# Side-chain changes in a minibinder against a ChrR-like cupin

The starting design is a helical minibinder of 65 residues that rests its second and third helices, and the loop between them, against a bacterial ChrR-like cupin domain-containing protein.

Starting design: SEAEKLYEEAKELIKELRKKFPDDPNKQQKASTAEIFVDQAKNHVKSPKMKIKIFEFYLDMLKNQ

Target: MSTNPPAGSVYVDVDAMEWQSTPFPGIRIKILFQEPDGEGFTALFQADPGAKLPLHRHLGVEQSYIIEGSLVDDEGVCTAGNFVWRHPGSVHEAHSPDGLLGIGIFQRPNEFLETDNDDDD

In silico complex, binder last:
């Protein structure tokens, strides 16, 4: 019986993947990795100019590297070639004035806070 | 509740999508992506209106397969 160890590397052909729509207008995702027994995941994000992510709390560390464009919140701007990460418990909205392509690494999912479509409930 | 019913329906459609297209990597990925977001909404979104919005988005997407 062969004792070959299991593969240690998983190569993902990102170009063969389709972009998946999200509930957030103008934002698409490709899931690159999902924790096998947790809620963490790693994804590519593509956002149209003006796309927004509504108010949310980071339940774990979120890390992002911006490949193209920019990611903006009320604390600052992460431009192409730069990196940003979020403390657990922090809350913000984010948007991309000129659009973006980036990678996001989430230890835990975001908690989307109450936001009505008409801003009044 | 409406949110609970939509959640269960979404989970059923995800299961059916995986079963219907076992050899289609993009369909499998679509099912997995939907499941991540649907479960996150169930577990981590407090607003019932926001839960329903997310579940309805994925139900519509899944039904168009």
């Amino acid at each position: 019986m062969s004792t070959n160890p299991p593969a240690g590397s998983v190569y993902v052909d990102v170009d063969a993947m389709e972009w998946q729509s999200t509930p957030f207008p103008g934002i698409r995702i490709k899931i690159l990795f999902q924790e096998p027994d947790g809620e963490g995941f790693t994804a590519l994000f593509q956002a149209d100019p003006g796309a927004k992510l509504p108010l949310h709390r980071h339940l774990g560390v979120e890390q992002s590297y911006i490949i193209e464009g920019s990611l903006v919140d009320d604390e600052g701007v992460c431009t192409a070639g730069n990196f940003v990460w979020r403390h657990p418990g922090s809350v913000h909205e984010a948007h991309s004035p000129d659009g973006l392509l980036g990678i996001g690494i989430f230890q835990r999912p975001n908690e989307f806070l109450e936001t009505d479509n008409d801003d009044d409930d | 509740s409406e949110a609970e019913k939509l959640y269960e329906e979404a989970k059923e459609l995800i299961k059916e999508l995986r079963k219907k297209f076992p050899d289609d990597p993009n369909k499998q990925q679509k099912a997995s992506t939907a499941e991540i977001f649907v479960d996150q909404a169930k577990n981590h979104v407090k607003s019932p209106k926001m839960k329903i919005k997310i579940f309805e988005f994925y139900l519509d997407m899944l039904k168009n397969q």

All structures and outcomes here are predictions about the interface, untested by experiment.

On helix 2, binder N26, Q29 and K30 meet target M17, E18 and Q20, while binder I36 and F37 lie on the strand residues I29, I31 and Q34 of the target. Binder H44 hydrogen-bonds to target E39, and binder K46 forms a salt bridge with target E111. Helix 3 covers the target loop around P23. Every change is made in the binder and compared with the baseline, the best design so far.

## Q29->S

What does Q29->S do in helix 2?

Result: The calculation disfavors it. Glutamine rests against target M17, whereas serine only grazes M17 and Q20. Binder T33 also loses target I31, and gains elsewhere apparently do not compensate.

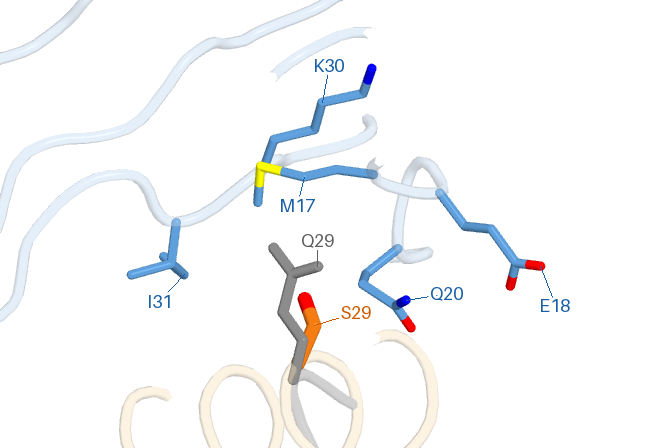
Q29->S, with the old side chain gray, the new one orange, and target residues including M17, Q20 and I31 blue. The close-ups each come from a single predicted structure, whose polar contacts are dashed; some don't hold up in repeat predictions, and the text doesn't count them.

## H44->R

How does H44->R fare at the end of helix 2?

Result: It comes out about level, and the baseline stays. The hydrogen bond to target E39 becomes a salt bridge, and a backbone hydrogen bond to target F112 appears. Arginine also approaches the positive target R108, which may cancel the gain.

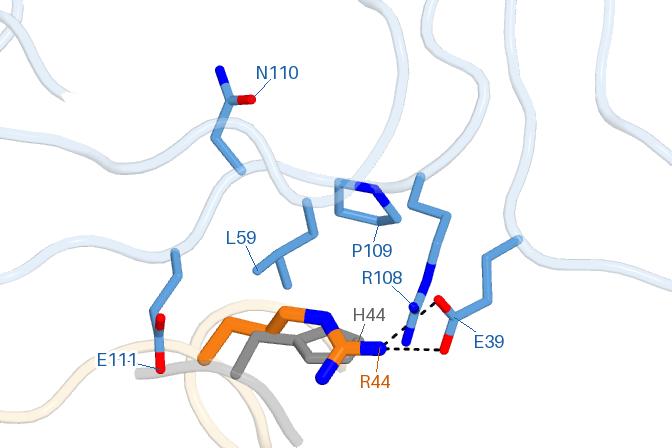
H44->R beside target E39, L59 and R108.

## F37->W + K49->R + F57->L

What follows from combining F37->W + K49->R + F57->L?

Result: The variant is disfavored by the calculation. Tryptophan leaves target I29 for T22, P23 and F24, and arginine reaches target D116. Leucine keeps target P23 but gives up S21 and T22. No single change can be blamed.

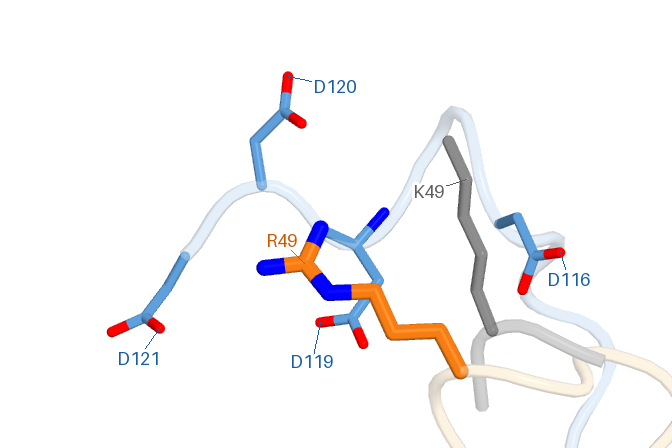
K49->R with target D116, D119, D120 and D121.

## K46->Y

Does K46->Y help or hurt in the binder's loop?

Result: The calculation disfavors this change. Tyrosine touches target E111 and F112 and hydrogen-bonds to the N110 backbone, but lysine's salt bridge to E111 is gone. Positive charge may matter more here than added surface.

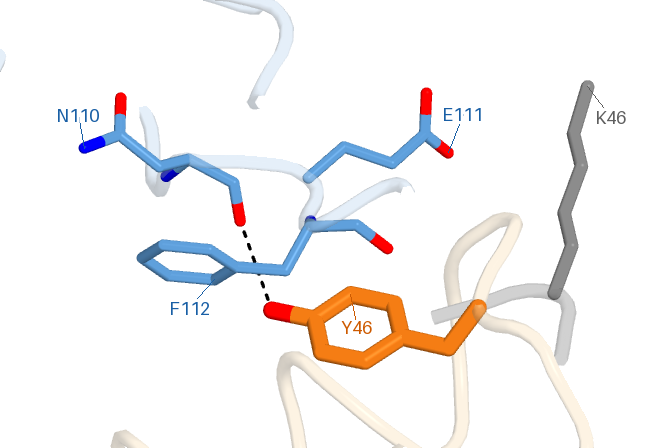
K46->Y near target N110, E111 and F112.

## Q29->K

Where does Q29->K leave the design?

Result: The calculation has no real preference, so glutamine stays. Lysine trades target M17 for contact with target I31 and a hydrogen bond to its backbone, seemingly an even exchange.

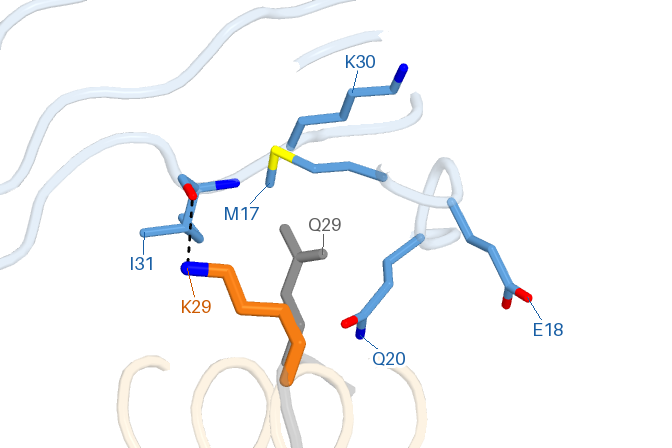
Q29->K with target M17, Q20 and I31.

## I36->W + H44->N + F57->L

How does I36->W + H44->N + F57->L compare with the baseline?

Result: It is disfavored. Tryptophan adds target F41 and P109. Asparagine gains a backbone hydrogen bond with target F112 but loses histidine's contacts with E39, L59 and P109, and leucine retains only target P23. The losses may outweigh the gains, though the changes are not separated.

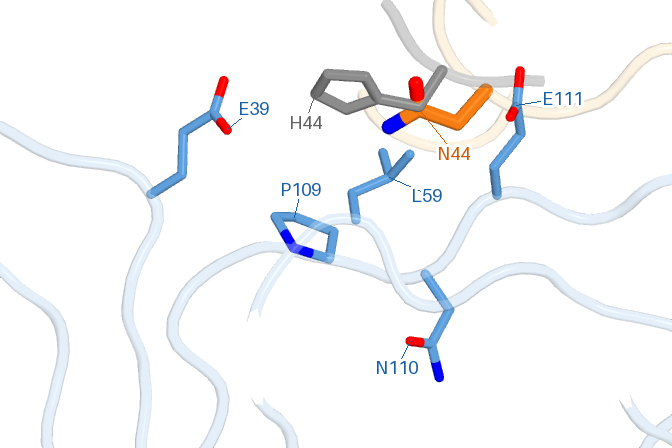
H44->N beside target E39, L59 and P109.

## S47->Q + I54->Y + F57->A

What is the effect of S47->Q + I54->Y + F57->A?

Result: The calculation strongly disfavors it. Glutamine newly meets target T115, and tyrosine extends from target P23 to F24 and F112, while alanine loses target S21 and T22. Shifting bulk along helix 3 may spoil its fit, but the contacts do not explain so large a drop.

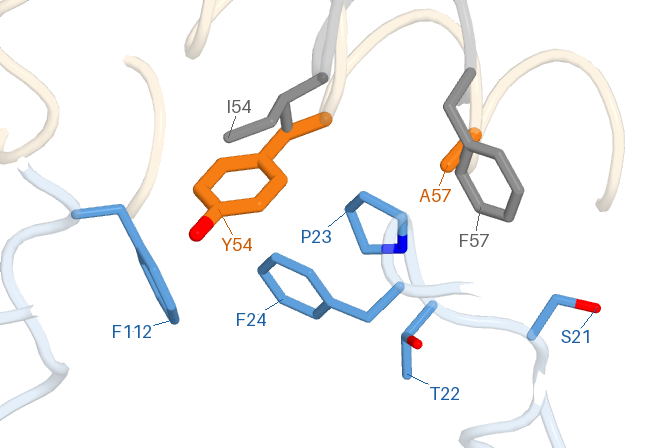
I54->Y + F57->A with target S21, T22, P23, F24 and F112.

## I36->L

Does I36->L, a swap between isomers, matter?

Result: It is favored by the calculation and becomes the baseline. Leucine keeps target I31 and Q34 and adds F41. Binder F37 also reaches that ring, and binder Q40 hydrogen-bonds to the backbone of target E39. Branching farther from the backbone may fit this hydrophobic patch better, and leucine generally suits helices.

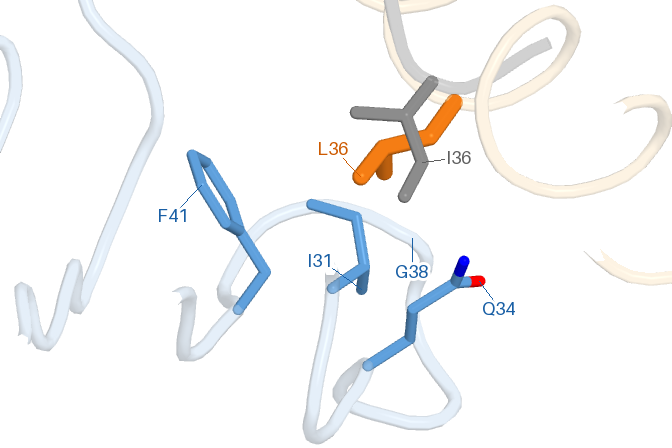
I36->L among target I31, Q34 and F41.

## K46->R + I54->T + F57->L

With L36 in place, what does K46->R + I54->T + F57->L do?

Result: The calculation favors it, and all three changes are carried forward. In the previous baseline, lysine holds target E111 through a backbone hydrogen bond. Arginine forms a salt bridge with E111, pairs its backbone with target F112 and lies against L113, despite the nearby positive target R57.

Threonine settles more closely on target P23, while leucine largely withdraws from that loop, and helix 2 both gains and loses contacts. Arginine is a plausible contributor, but no variant isolates it.

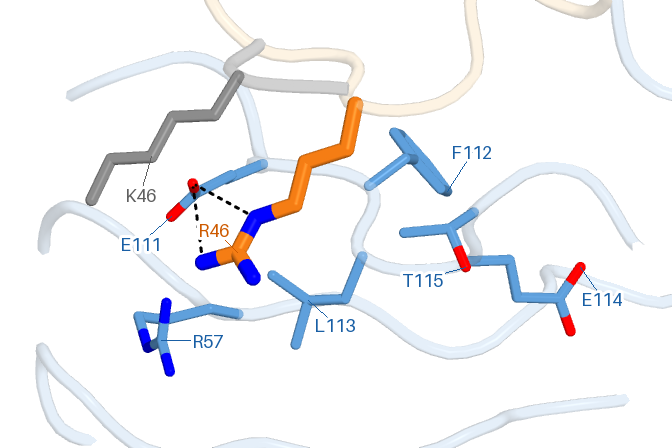
K46->R with target R57, E111, F112 and L113.

## N26->Q + H44->R + P48->T

How is N26->Q + H44->R + P48->T judged?

Result: It is neither favored nor disfavored, and is not kept. Glutamine loses asparagine's hydrogen bond to target E18. Arginine again pairs with target E39 close to R108, and the threonine backbone hydrogen-bonds to target D116. These effects may offset one another.

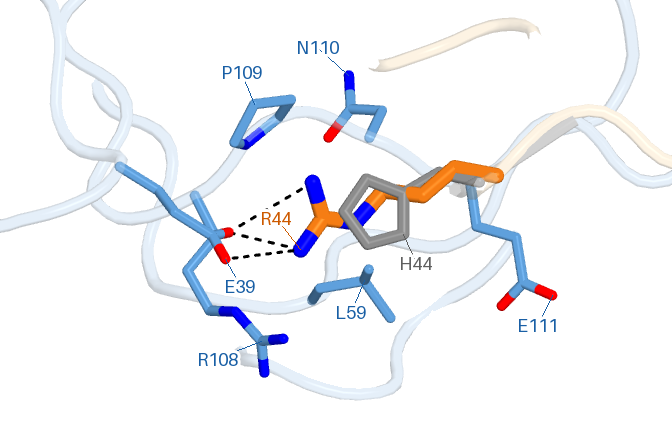
H44->R near target E39, R108 and P109.

## Q40->I

What happens when Q40->I removes a polar side chain?

Result: The calculation sees little difference, and the baseline stands. Isoleucine preserves contact with target P109 and F112 but cannot hydrogen-bond to the N110 backbone, suggesting that this bond is dispensable.

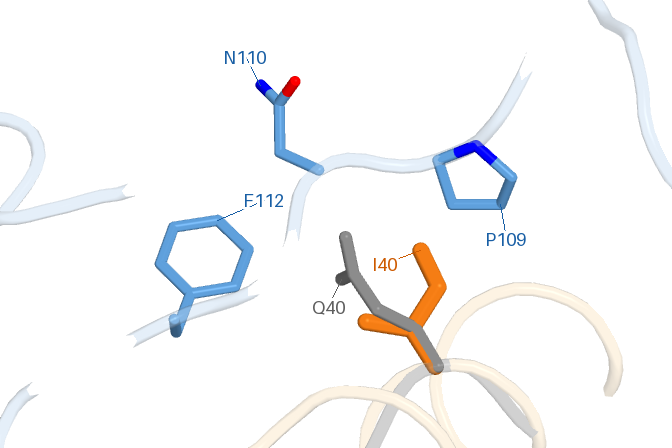
Q40->I beside target P109, N110 and F112.

## K30->H + R46->I + Y58->S

Which way does K30->H + R46->I + Y58->S move the design?

Result: This variant is heavily disfavored. Histidine gains hydrogen bonds to target E18 and Q20. However, isoleucine forfeits the salt bridge to target E111, and serine loses tyrosine's hold on target P23 and the S21 backbone. Either loss, or both, could be responsible.

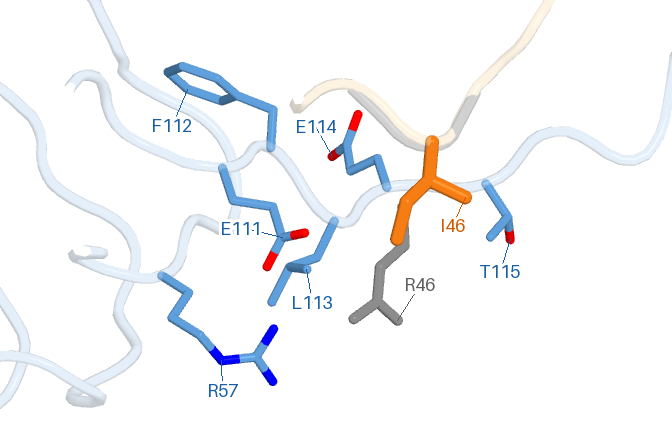
R46->I with target R57, E111, F112 and L113.

## Q29->Y

How does an aromatic ring fare in Q29->Y?

Result: It is disfavored by the calculation. Tyrosine keeps target M17, adds Q20 and I31, and hydrogen-bonds to the E18 backbone. These gains do not explain the outcome, although binder Q40 loses target F112, perhaps because the helix shifts.

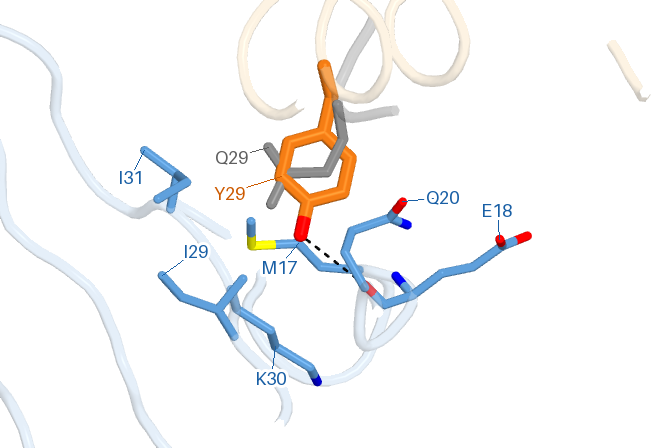
Q29->Y among target M17, E18, Q20 and I31.

## H44->F + V45->L + K49->Y

What comes of H44->F + V45->L + K49->Y?

Result: The calculation disfavors the set. Phenylalanine keeps target L59, E111 and F112 but cannot hydrogen-bond to E39. Leucine touches target F112 as valine does, and tyrosine retains only the backbone bond to target D116. Binder M50 also loses target F24. A role for the E39 interaction fits the asparagine and arginine variants too, but remains an inference.

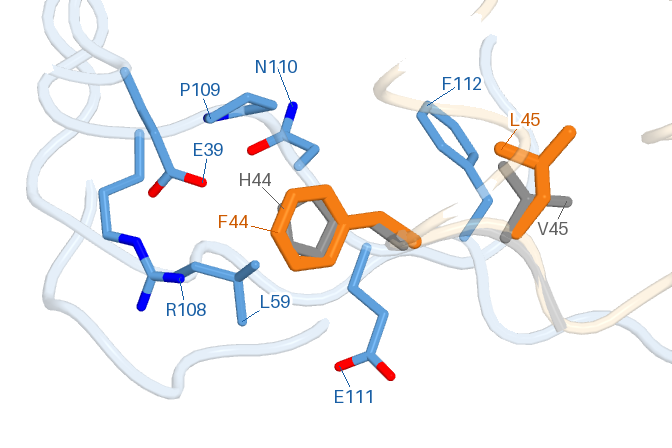
H44->F + V45->L near target E39, L59, E111 and F112.

## E8->A + P22->A + S32->Q

Does E8->A + P22->A + S32->Q shift the prediction?

Result: It roughly ties with the baseline and is not adopted. Binder positions 8 and 22 make no lasting target contact before or after. Glutamine turns serine's glancing approach into contact with target I31 and a hydrogen bond to Q34, without evident benefit.

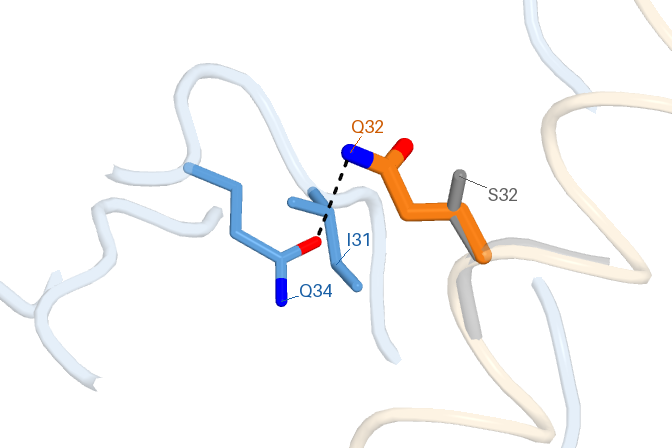
S32->Q with target I31 and Q34.

## K27->V

What does K27->V do in helix 2?

Result: The calculation is essentially indifferent, and lysine stays. Neither side chain steadily engages the target, which probably explains the tie.

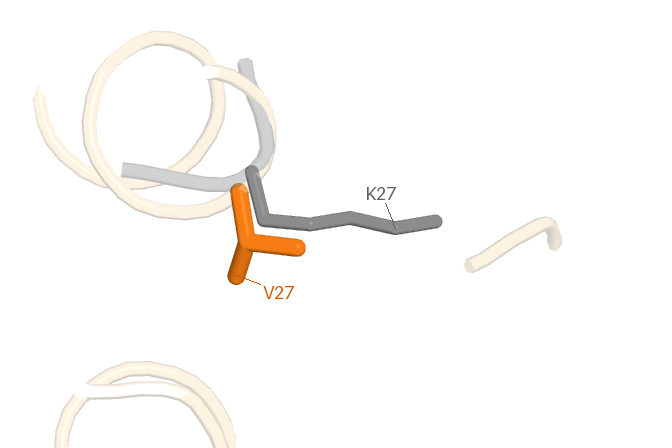
K27->V, with no target residue near enough to draw.

## What the predictions favor against this target

The best design carries I36->L + K46->R + I54->T + F57->L. The calculation strongly favors it over the start and predicts its interface with confidence.

Final design: SEAEKLYEEAKELIKELRKKFPDDPNKQQKASTAELFVDQAKNHVRSPKMKIKTFELYLDMLKNQ

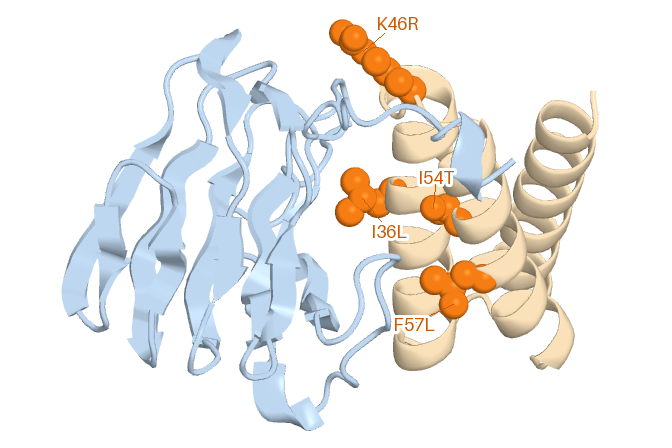
The final complex, with the target pale blue, the binder pale orange, and side chains that differ from the start as orange spheres.

On helix 2, the predictions favor leucine at binder position 36, against target I31 and F41. Beside it, binder F37 spans target I29, T22 and P23. Binder position 44 appears to need a side chain that reaches and bonds to target E39, as histidine and arginine do, while position 40 accepts glutamine or isoleucine.

In the binder's loop, the predictions favor a positive residue at position 46 near target E111, with the surrounding backbone hydrogen-bonded to target F112 and E114. On helix 3, the favored design gathers M50, a small T54 and an aromatic Y58 around target P23, though their separate contributions are untested.

The predictions argue against serine or tyrosine at binder position 29 and against removing the charge at 46. Combinations that abandon target E39, shrink binder Y58, or pair a bulky residue 54 with alanine at 57 are also disfavored. Extra contacts alone do not reliably improve predicted binding.